Nanobody substitutions against a TonB C-terminal domain-containing protein

The target was a TonB C-terminal domain-containing protein: MPADEEKMGLTKREMIMVAETHRGNYTVWIKATENGFWKVEIHLDGQGRVYDIETTRRVTKGWRNLSDAILFAQENCKYFKSIFIEIGEWVLTTRE

The starting nanobody, numbered sequentially rather than by an antibody scheme, was: EVQLVESGGGLVQAGGSLRLFCAASGFTVSESIVAWLRQAPGKRREWVALIAPQGLLIYAKSVKDRFTISRDNAKNTVSLQMNSLKPEDTAIYFCAKPQGLFSLEGASWGQGTQVTVSS

Structure prediction before any mutation:
């Protein structure tokens, strides 16, 4: 039953632990969804794993404002390699 | 009422530099995302750079090594330093305060400032 193999979710606490384990070896993606909110993904180097961030009820965590999604990433993913923001067809990135 | 006024555009030779300014009123630049976008003739408007309230600086790939966005909270302005300009950077540059999540619909825009880069 591998139907959900590609949807991997982390709560905030789990994300913090993953981020600490992979210091400097992950990127953060902030993506606009068609439902009018932003979501955050953690992309691990080397293993190619992608994690969605979920609430404690295991539902995709969404932010209505891009500023809040950015703040969440900066506060909880302190050792990211880069942040990418996907707006439709456009991808923007931090300098580094 | 939110207002954004761009200035600093002009004609410059390739390899040159310009600094654009966005004077904001009706909101505090340090409390909002403020973005620069540009539109070349016959092209759709594209994102260039943005600055988040927390100070994070984010750029389109094509400009991230040449352009620097900054803000001056005392003057309530946002600036775009453009170095190593190329003819492909020729466009009208707009300062914008996006509304909400990802919609430029309802965003506040300036009138734009023309940047022309000659070869």
């Amino acid at each position: 039953m591998p139907a959900d193999e590609e949807k991997m979710g982390l709560t905030k606490r789990e994300m913090i632990m993953v981020a600490e384990t992979h210091r400097g070896n992950y990127t953060v993606w902030i993506k606009a969804t068609e439902n009018g909110f932003w979501k955050v993904e953690i992309h691990l180097d080397g293993q190619g794993r992608v994690y969605d961030i979920e609430t404690t009820r295991r539902v995709t965590k969404g932010w209505r404002n891009l500023s809040d999604a950015i703040l969440f990433a900066q506060e909880n993913c302190k050792y990211f390699k880069s942040i990418f923001i996907e707006i439709g067809e456009w991808v923007l990135t931090t300098r580094e | 009422e939110v207002q954004l006024v761009e200035s600093g555009g002009g004609l410059v030779q390739a390899g040159g530099s310009l600094r654009l300014f966005c004077a904001a009123s009706g909101f505090t630049v340090s409390e909002s995302i403020v973005a620069w976008l540009r539109q070349a003739p016959g092209k759709r408007r594209e994102w260039v750079a943005l600055i988040a309230p927390q100070g994070l600086l984010i750029y389109a790939k094509s400009v991230k090594d040449r352009f620097t966005i900054s803000r001056d909270n005392a003057k309530n302005t946002v600036s775009l330093q453009m170095n190593s300009l190329k003819p492909e950077d020729t466009a009208i540059y707009f300062c914008a305060k996006p509304q909400g999540l990802f919609s430029l619909e309802g965003a506040s825009w300036g009138q734009g400032t023309q940047v022309t880069v000659s070869s």

All structures and binding changes described here were predicted by computation, not measured.

The first candidate carried L101K/F102Q in CDR3, and its predicted effect was to strengthen binding. Binder L101 had rested against target G36 and R64, whereas K101 sat near the like charge of R64. Binder F102 had touched target A32 and W38, and Q102 kept only A32. These contacts did not explain the gain, but the candidate became the parent, the design on which further substitutions were made.

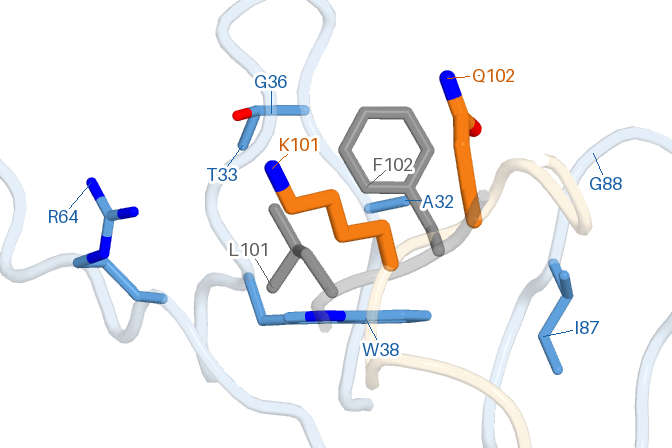
L101K/F102Q near target A32, G36, W38 and R64, with old side chains in gray, new ones in orange and target residues in blue. Only one of the repeated predictions is pictured each time, with dashes for its possible hydrogen bonds; the text goes by what most predictions agree on, which may be fewer bonds.

Q54S/I58V/G100K, spanning CDR2 and CDR3, was predicted to leave the nanobody binding far less tightly. In the parent, Q54 lay against target helix residues L71 and Q74, I58 against target strand residues I85, L92 and T93, and the G100 backbone hydrogen-bonded to target W38 and L66. The candidate could not be placed reliably, so there were no new contacts to compare. A second lysine beside binder K101, close to target R64, may have concentrated too much positive charge.

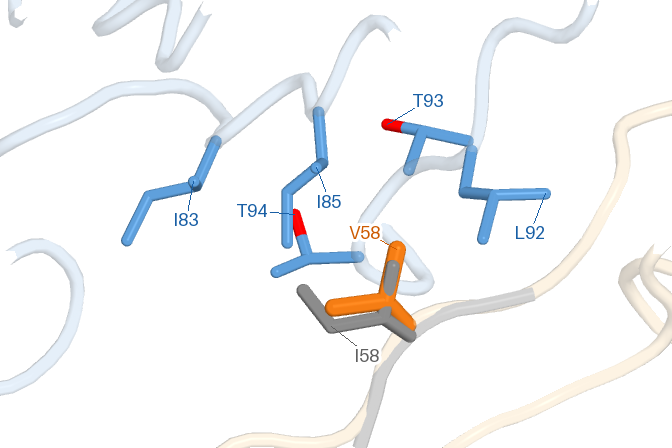
I58V laid onto the parent's pose, with target I85, L92 and T93.

The all-CDR2 candidate Q54S/I58V/Y59H performed better than the parent in the predictions. Binder S54 traded glutamine's packing for a hydrogen bond to target Q74. The smaller V58 kept target I85, L92 and T93 and added T94, while binder L50 gained contact with target L92. H59 retained the backbone hydrogen bond to target T93 but lost tyrosine's contact with R95. Smaller side chains may have let the loop settle closer, though no single substitution could be credited. All three were carried forward.

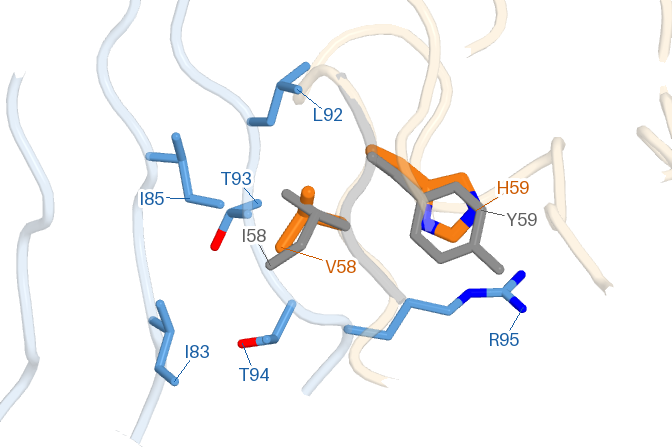
I58V and Y59H beside target I85, L92, T93, T94 and R95.

Per the model, S54D/L56I/V58I probably impaired recognition of the target severely. The parent's S54 had bonded to target Q74, its L56 had nestled among target I70, Q74, I83 and T94, and its V58 had covered the neighbouring strands. No trustworthy complex emerged. The new charge, the altered branching or the extra bulk could each have upset this closely fitted stretch.

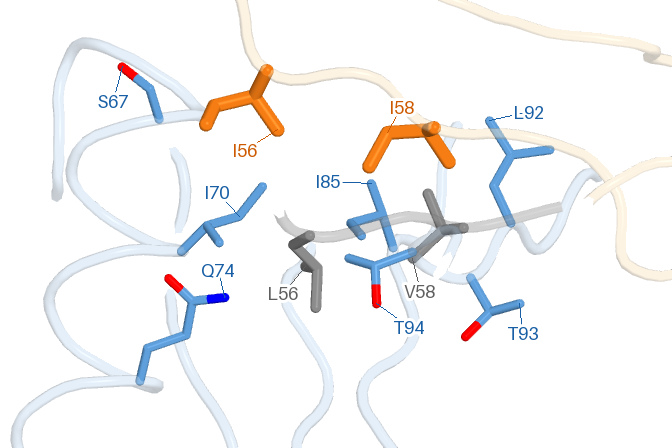
L56I and V58I with target I70, Q74, I85, L92 and T94.

Benchmarked against the parent, I33T/H59L ranked far lower for predicted binding. Binder I33, in CDR1, had leaned on target helix residues L66 and S67, and H59 had paired its backbone with target T93. The candidate's position was uncertain. Threonine would offer the helix less nonpolar surface, but its effect could not be separated from that of the leucine.

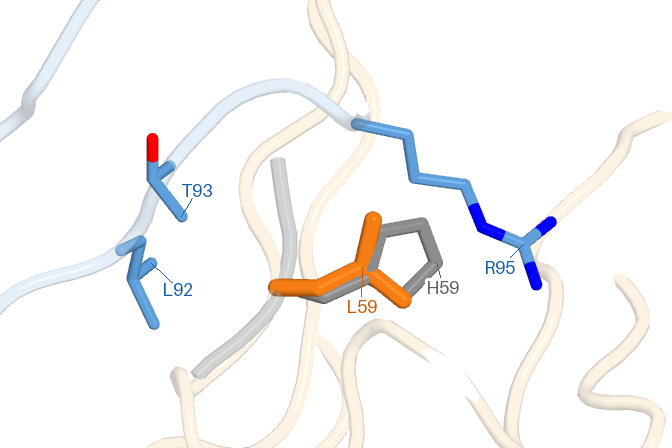
H59L superimposed on the parent's pose near target L92, T93 and R95.

What V58N/Q102L did to predicted binding was weaken it sharply. Binder V58 had sat on the patch around target I85 and L92. In this parent, Q102 touched target A32, G36 and W38 and hydrogen-bonded to the backbone of target T33. With no dependable pose, the explanation is an inference: asparagine would put a polar amide on a greasy surface, while leucine would remove an amide that had a partner.

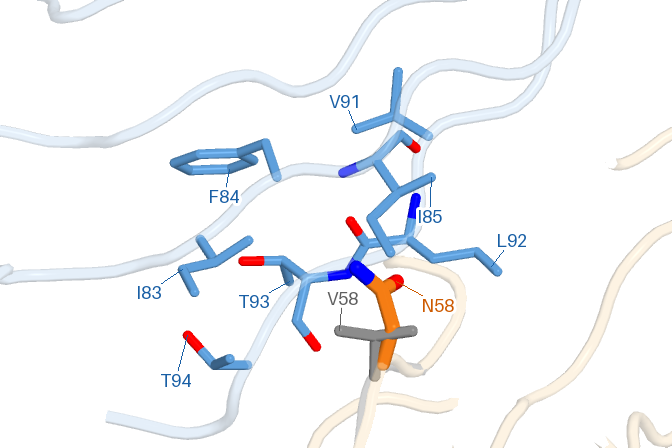
V58N laid onto the parent's pose, with target I83, I85, L92 and T94.

G100K/K101I, in CDR3, probably left the nanobody binding more tightly, according to the model. The parent's G100 and K101 had only grazed the area around target W38 and R64. The new I101 packed against target W38, L66 and I87, a hydrophobic cluster well suited to a branched nonpolar side chain, while K100 made no lasting contact. That suggested isoleucine as the source of the gain, although it was never tried alone. This candidate became the parent.

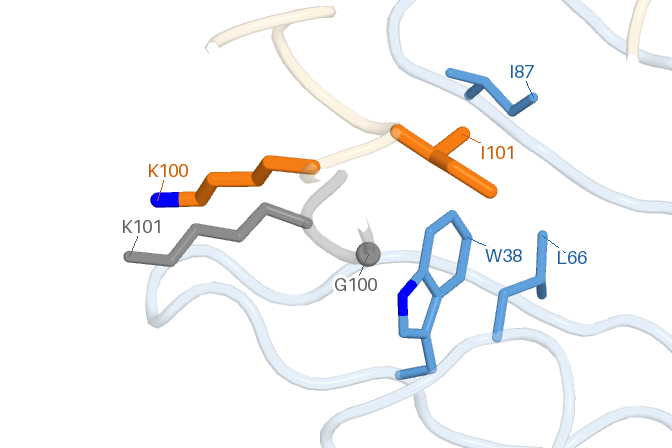
G100K/K101I with target W38, L66 and I87, the old binder laid onto the new pose.

Against the target, H59Y/Q102F was predicted to perform far worse than the parent. Binder H59 had held its backbone bond to target T93 and by now also touched R95. Q102 had contacted target A32 and W38 and hydrogen-bonded to the G36 backbone. Both substitutions restored starting residues, yet no convincing pose resulted. Phenylalanine cannot make a side-chain hydrogen bond, and either larger ring may have fitted poorly in the revised interface.

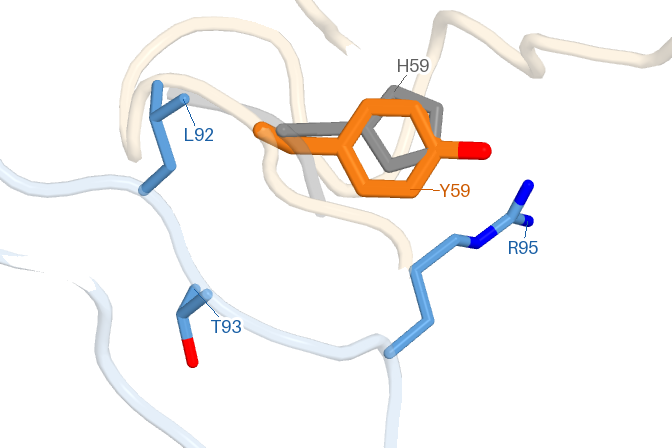
H59Y overlaid on the parent's pose beside target L92, T93 and R95.

Per the model, L56F/L57F/I101V probably impaired recognition. Binder F56 and V101 reached the same target residues as their predecessors, and position 57 stayed at the margin. Binder Q102 gained a hydrogen bond to target W38, but binder A52 lost its contact with target I70. Perhaps the ring at 56 nudged CDR2 off the helix, or valine filled the hydrophobic cluster less fully. Keeping the same neighbours did not guarantee an equally good fit.

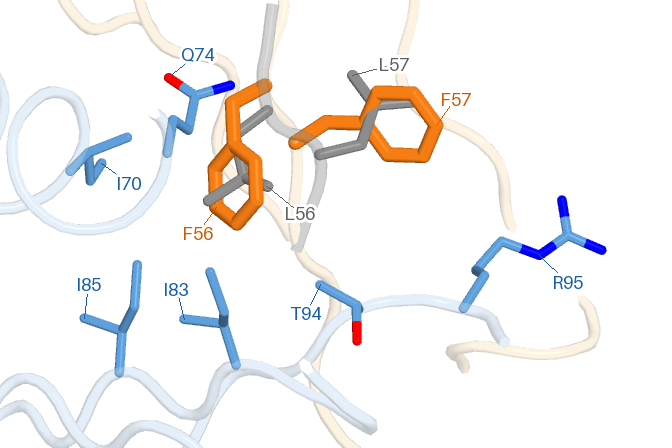
L56F and L57F with target I70, Q74, I83, T94 and R95.

Compared with the parent, L50W/P53N/Q102M ranked much lower for computed binding. Binder L50 had rested on target L92, P53 on target S67, and Q102 had bonded to the target backbone at G36. The candidate had no reliable placement. Tryptophan might have crowded the strand, asparagine might have loosened the CDR2 turn, and methionine lacked glutamine's amide.

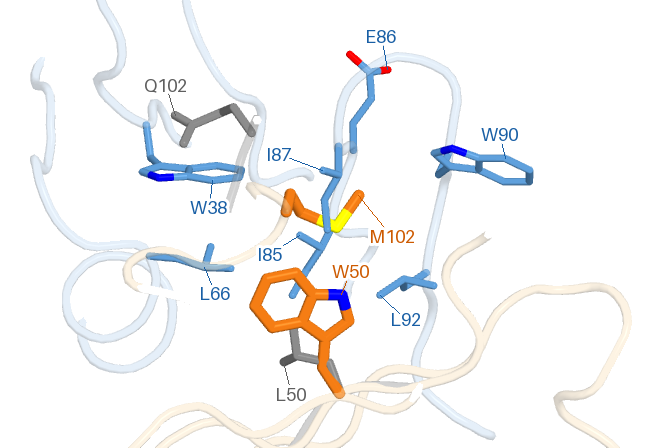
L50W and Q102M laid onto the parent's pose, with target W38, I87, W90 and L92.

The expected effect of P53Q/V58G/Q102M was to weaken binding greatly. It removed the proline next to target S67, the valine side chain covering target I85 and L92, and the amide beside target G36. No pose could be trusted, and any of these losses might have been responsible. Glycine at binder position 58 would both leave a gap and make the backbone more flexible.

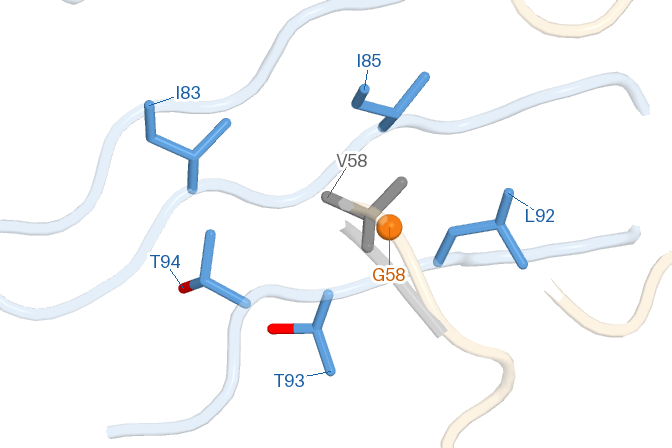
V58G superimposed on the parent's pose near target I85, L92, T93 and T94.

P53T/V58S probably left the nanobody binding far less tightly, going by the predictions. The parent's contacts with target S67 and the I85 and L92 patch were again at stake, and the modelled complex was again uncertain. Binder Q102 was untouched here, so changing these CDR2 positions was enough. Serine was plausibly too small and polar for the patch, and threonine lacked proline's rigidity.

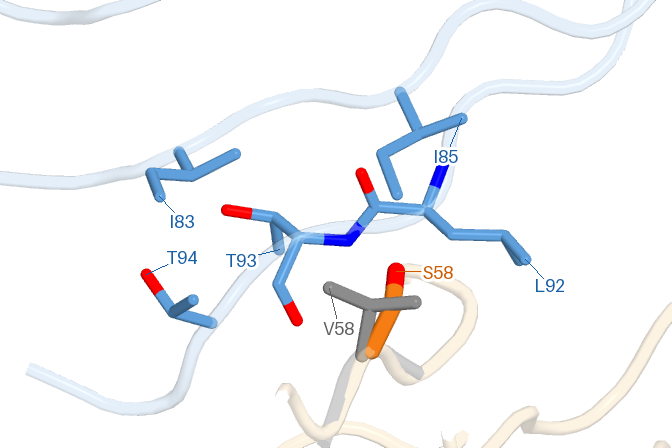
V58S overlaid on the parent's pose, with target I85, L92, T93 and T94.

P53A/L57I performed far worse than the parent in the model. Binder P53 had met target S67, whereas L57 had only brushed target T93 and T94. Mild as the substitutions looked, the candidate found no credible pose. Since position 57 made so little contact, losing the proline's hold on loop shape seemed the likelier cause, although a beta-branched isoleucine could also have altered the backbone.

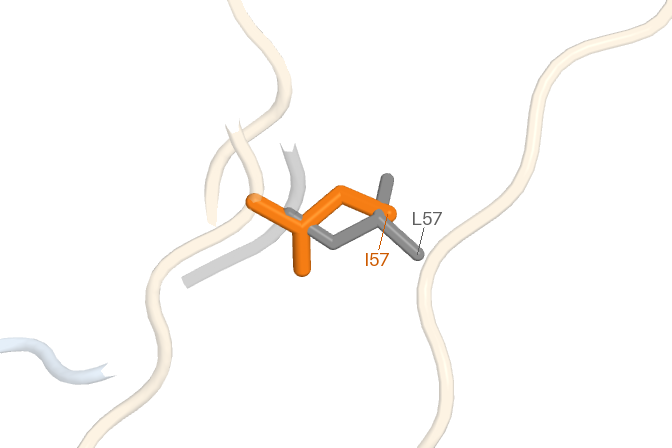
L57I laid onto the parent's pose, with no target residue near enough to draw.

Per the model, V58I/P98L/K100A probably impaired recognition badly. Binder I58 kept target I85, L92 and T93 but lost T94. Position 98 made no steady contact before or after, and A100 picked up target N65. Binder K61 also reached target F84, and Q102 gained a hydrogen bond to the target T33 backbone and packing against G36. However, binder L56 lost target I83, and I101 lost target W38 and L66. The added contacts apparently did not repay the lost hydrophobic packing.

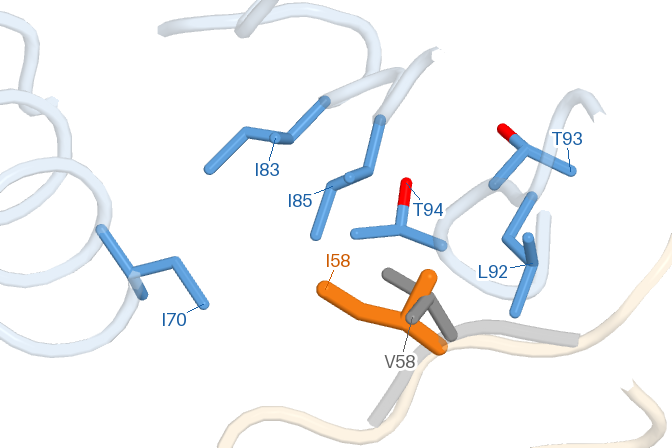
V58I among target I83, I85, L92, T93 and T94.

Set against the parent, H59Y/I101L/Q102F ranked far lower for predicted binding. The parent's H59 had lain along target T93 and R95, its I101 against target W38, L66 and I87, and its Q102 had bonded to the target G36 backbone. The model could not settle on a placement. Because H59Y/Q102F had already fared poorly without I101L, this result said little about leucine at 101.

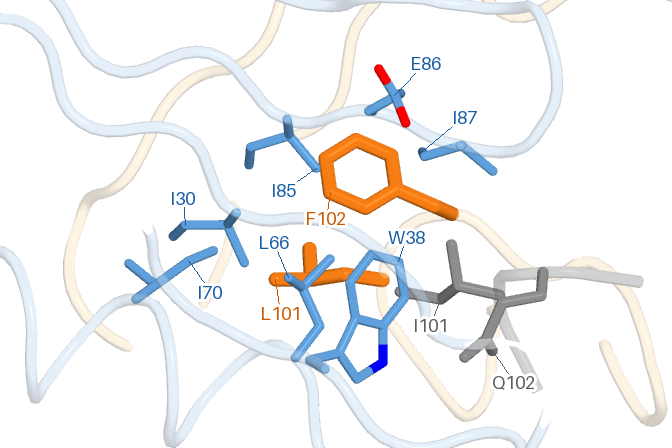
I101L and Q102F laid onto the parent's pose, with target W38, L66 and I87.

What V58I/K100G did to modelled binding was weaken it greatly. Binder I58 again lost target T94, while G100 only skimmed target W38. Binder L50 came away from target L92, and L56 from target I83. The losses shared with V58I/P98L/K100A suggested that one extra carbon at 58 propped CDR2 away from the strands. Still, both candidates removed binder K100, so an indirect role for that lysine remained possible.

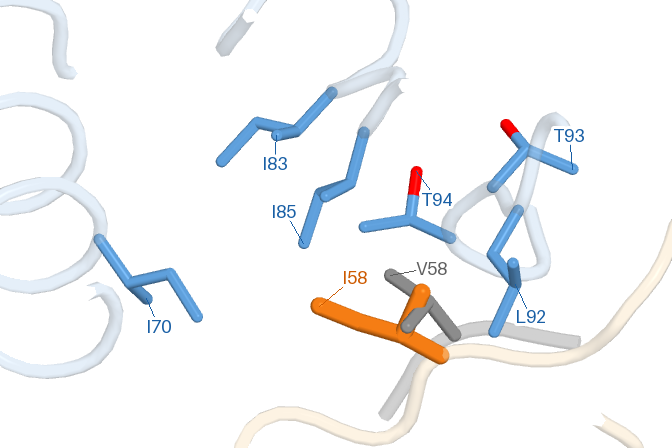
V58I beside target I70, I83, I85, L92 and T94.

A52I/L57N, in CDR2, was predicted to leave the nanobody binding far less tightly. Binder I52 touched target I70 as alanine had, and N57 stayed at the fringe of target T93 and T94. Nearby, though, binder P53 lost target S67 and L56 lost target I83. The bulkier side chain at 52 may have wedged the loop away from the helix, though the asparagine could have contributed.

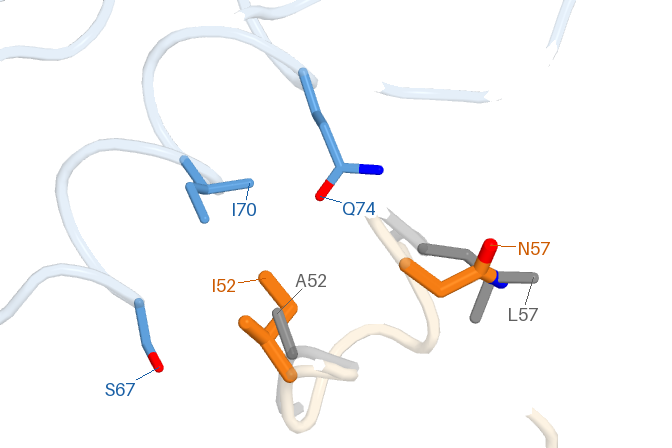
A52I and L57N with target S67, I70 and Q74.

The best design overall carried Q54S/I58V/Y59H/G100K/L101I/F102Q relative to the start. It ranked far above the starting nanobody for predicted binding, and its interface was modelled with confidence.

Its sequence was: EVQLVESGGGLVQAGGSLRLFCAASGFTVSESIVAWLRQAPGKRREWVALIAPSGLLVHAKSVKDRFTISRDNAKNTVSLQMNSLKPEDTAIYFCAKPQKIQSLEGASWGQGTQVTVSS

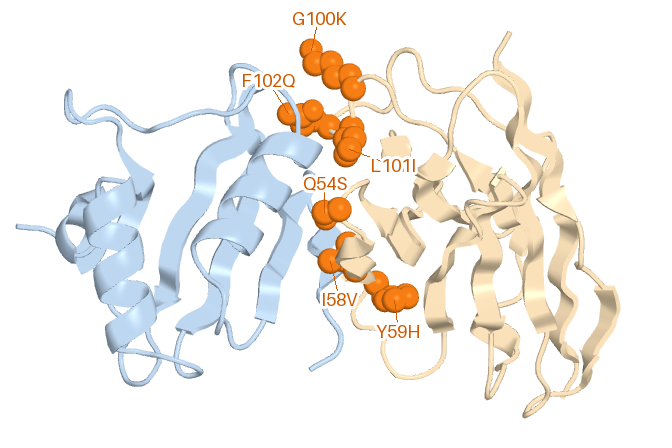
The whole final complex, with the target in pale blue, the binder in pale orange and side chains that differ from the start as orange spheres.

For this target, the predictions favored closely fitted aliphatic side chains on the hydrophobic patches: isoleucine at binder 101 against target W38, L66 and I87, valine at 58 over target I85 and L92, and leucine at 56 between target I70 and I83. Around these, they favored neutral hydrogen-bonding partners, with binder S54 meeting target Q74, Q102 meeting the target G36 backbone, and H59 pairing its backbone with target T93. Binder I33, A52 and P53 stayed against the helix, and L50 against target L92. The framework also took part, notably binder W47 on target I87, W90 and L92 and binder R44 in a salt bridge with target E89, but it was never varied.

The predictions disfavored candidates that added bulk at binder 50, 52 or 56, replaced P53, put a polar residue or glycine at 58, returned that valine to isoleucine, or exchanged Q102 for a nonpolar side chain. Paired lysines at 100 and 101, near target R64, also looked worth avoiding. Every candidate combined substitutions, so each of these preferences remains an inference.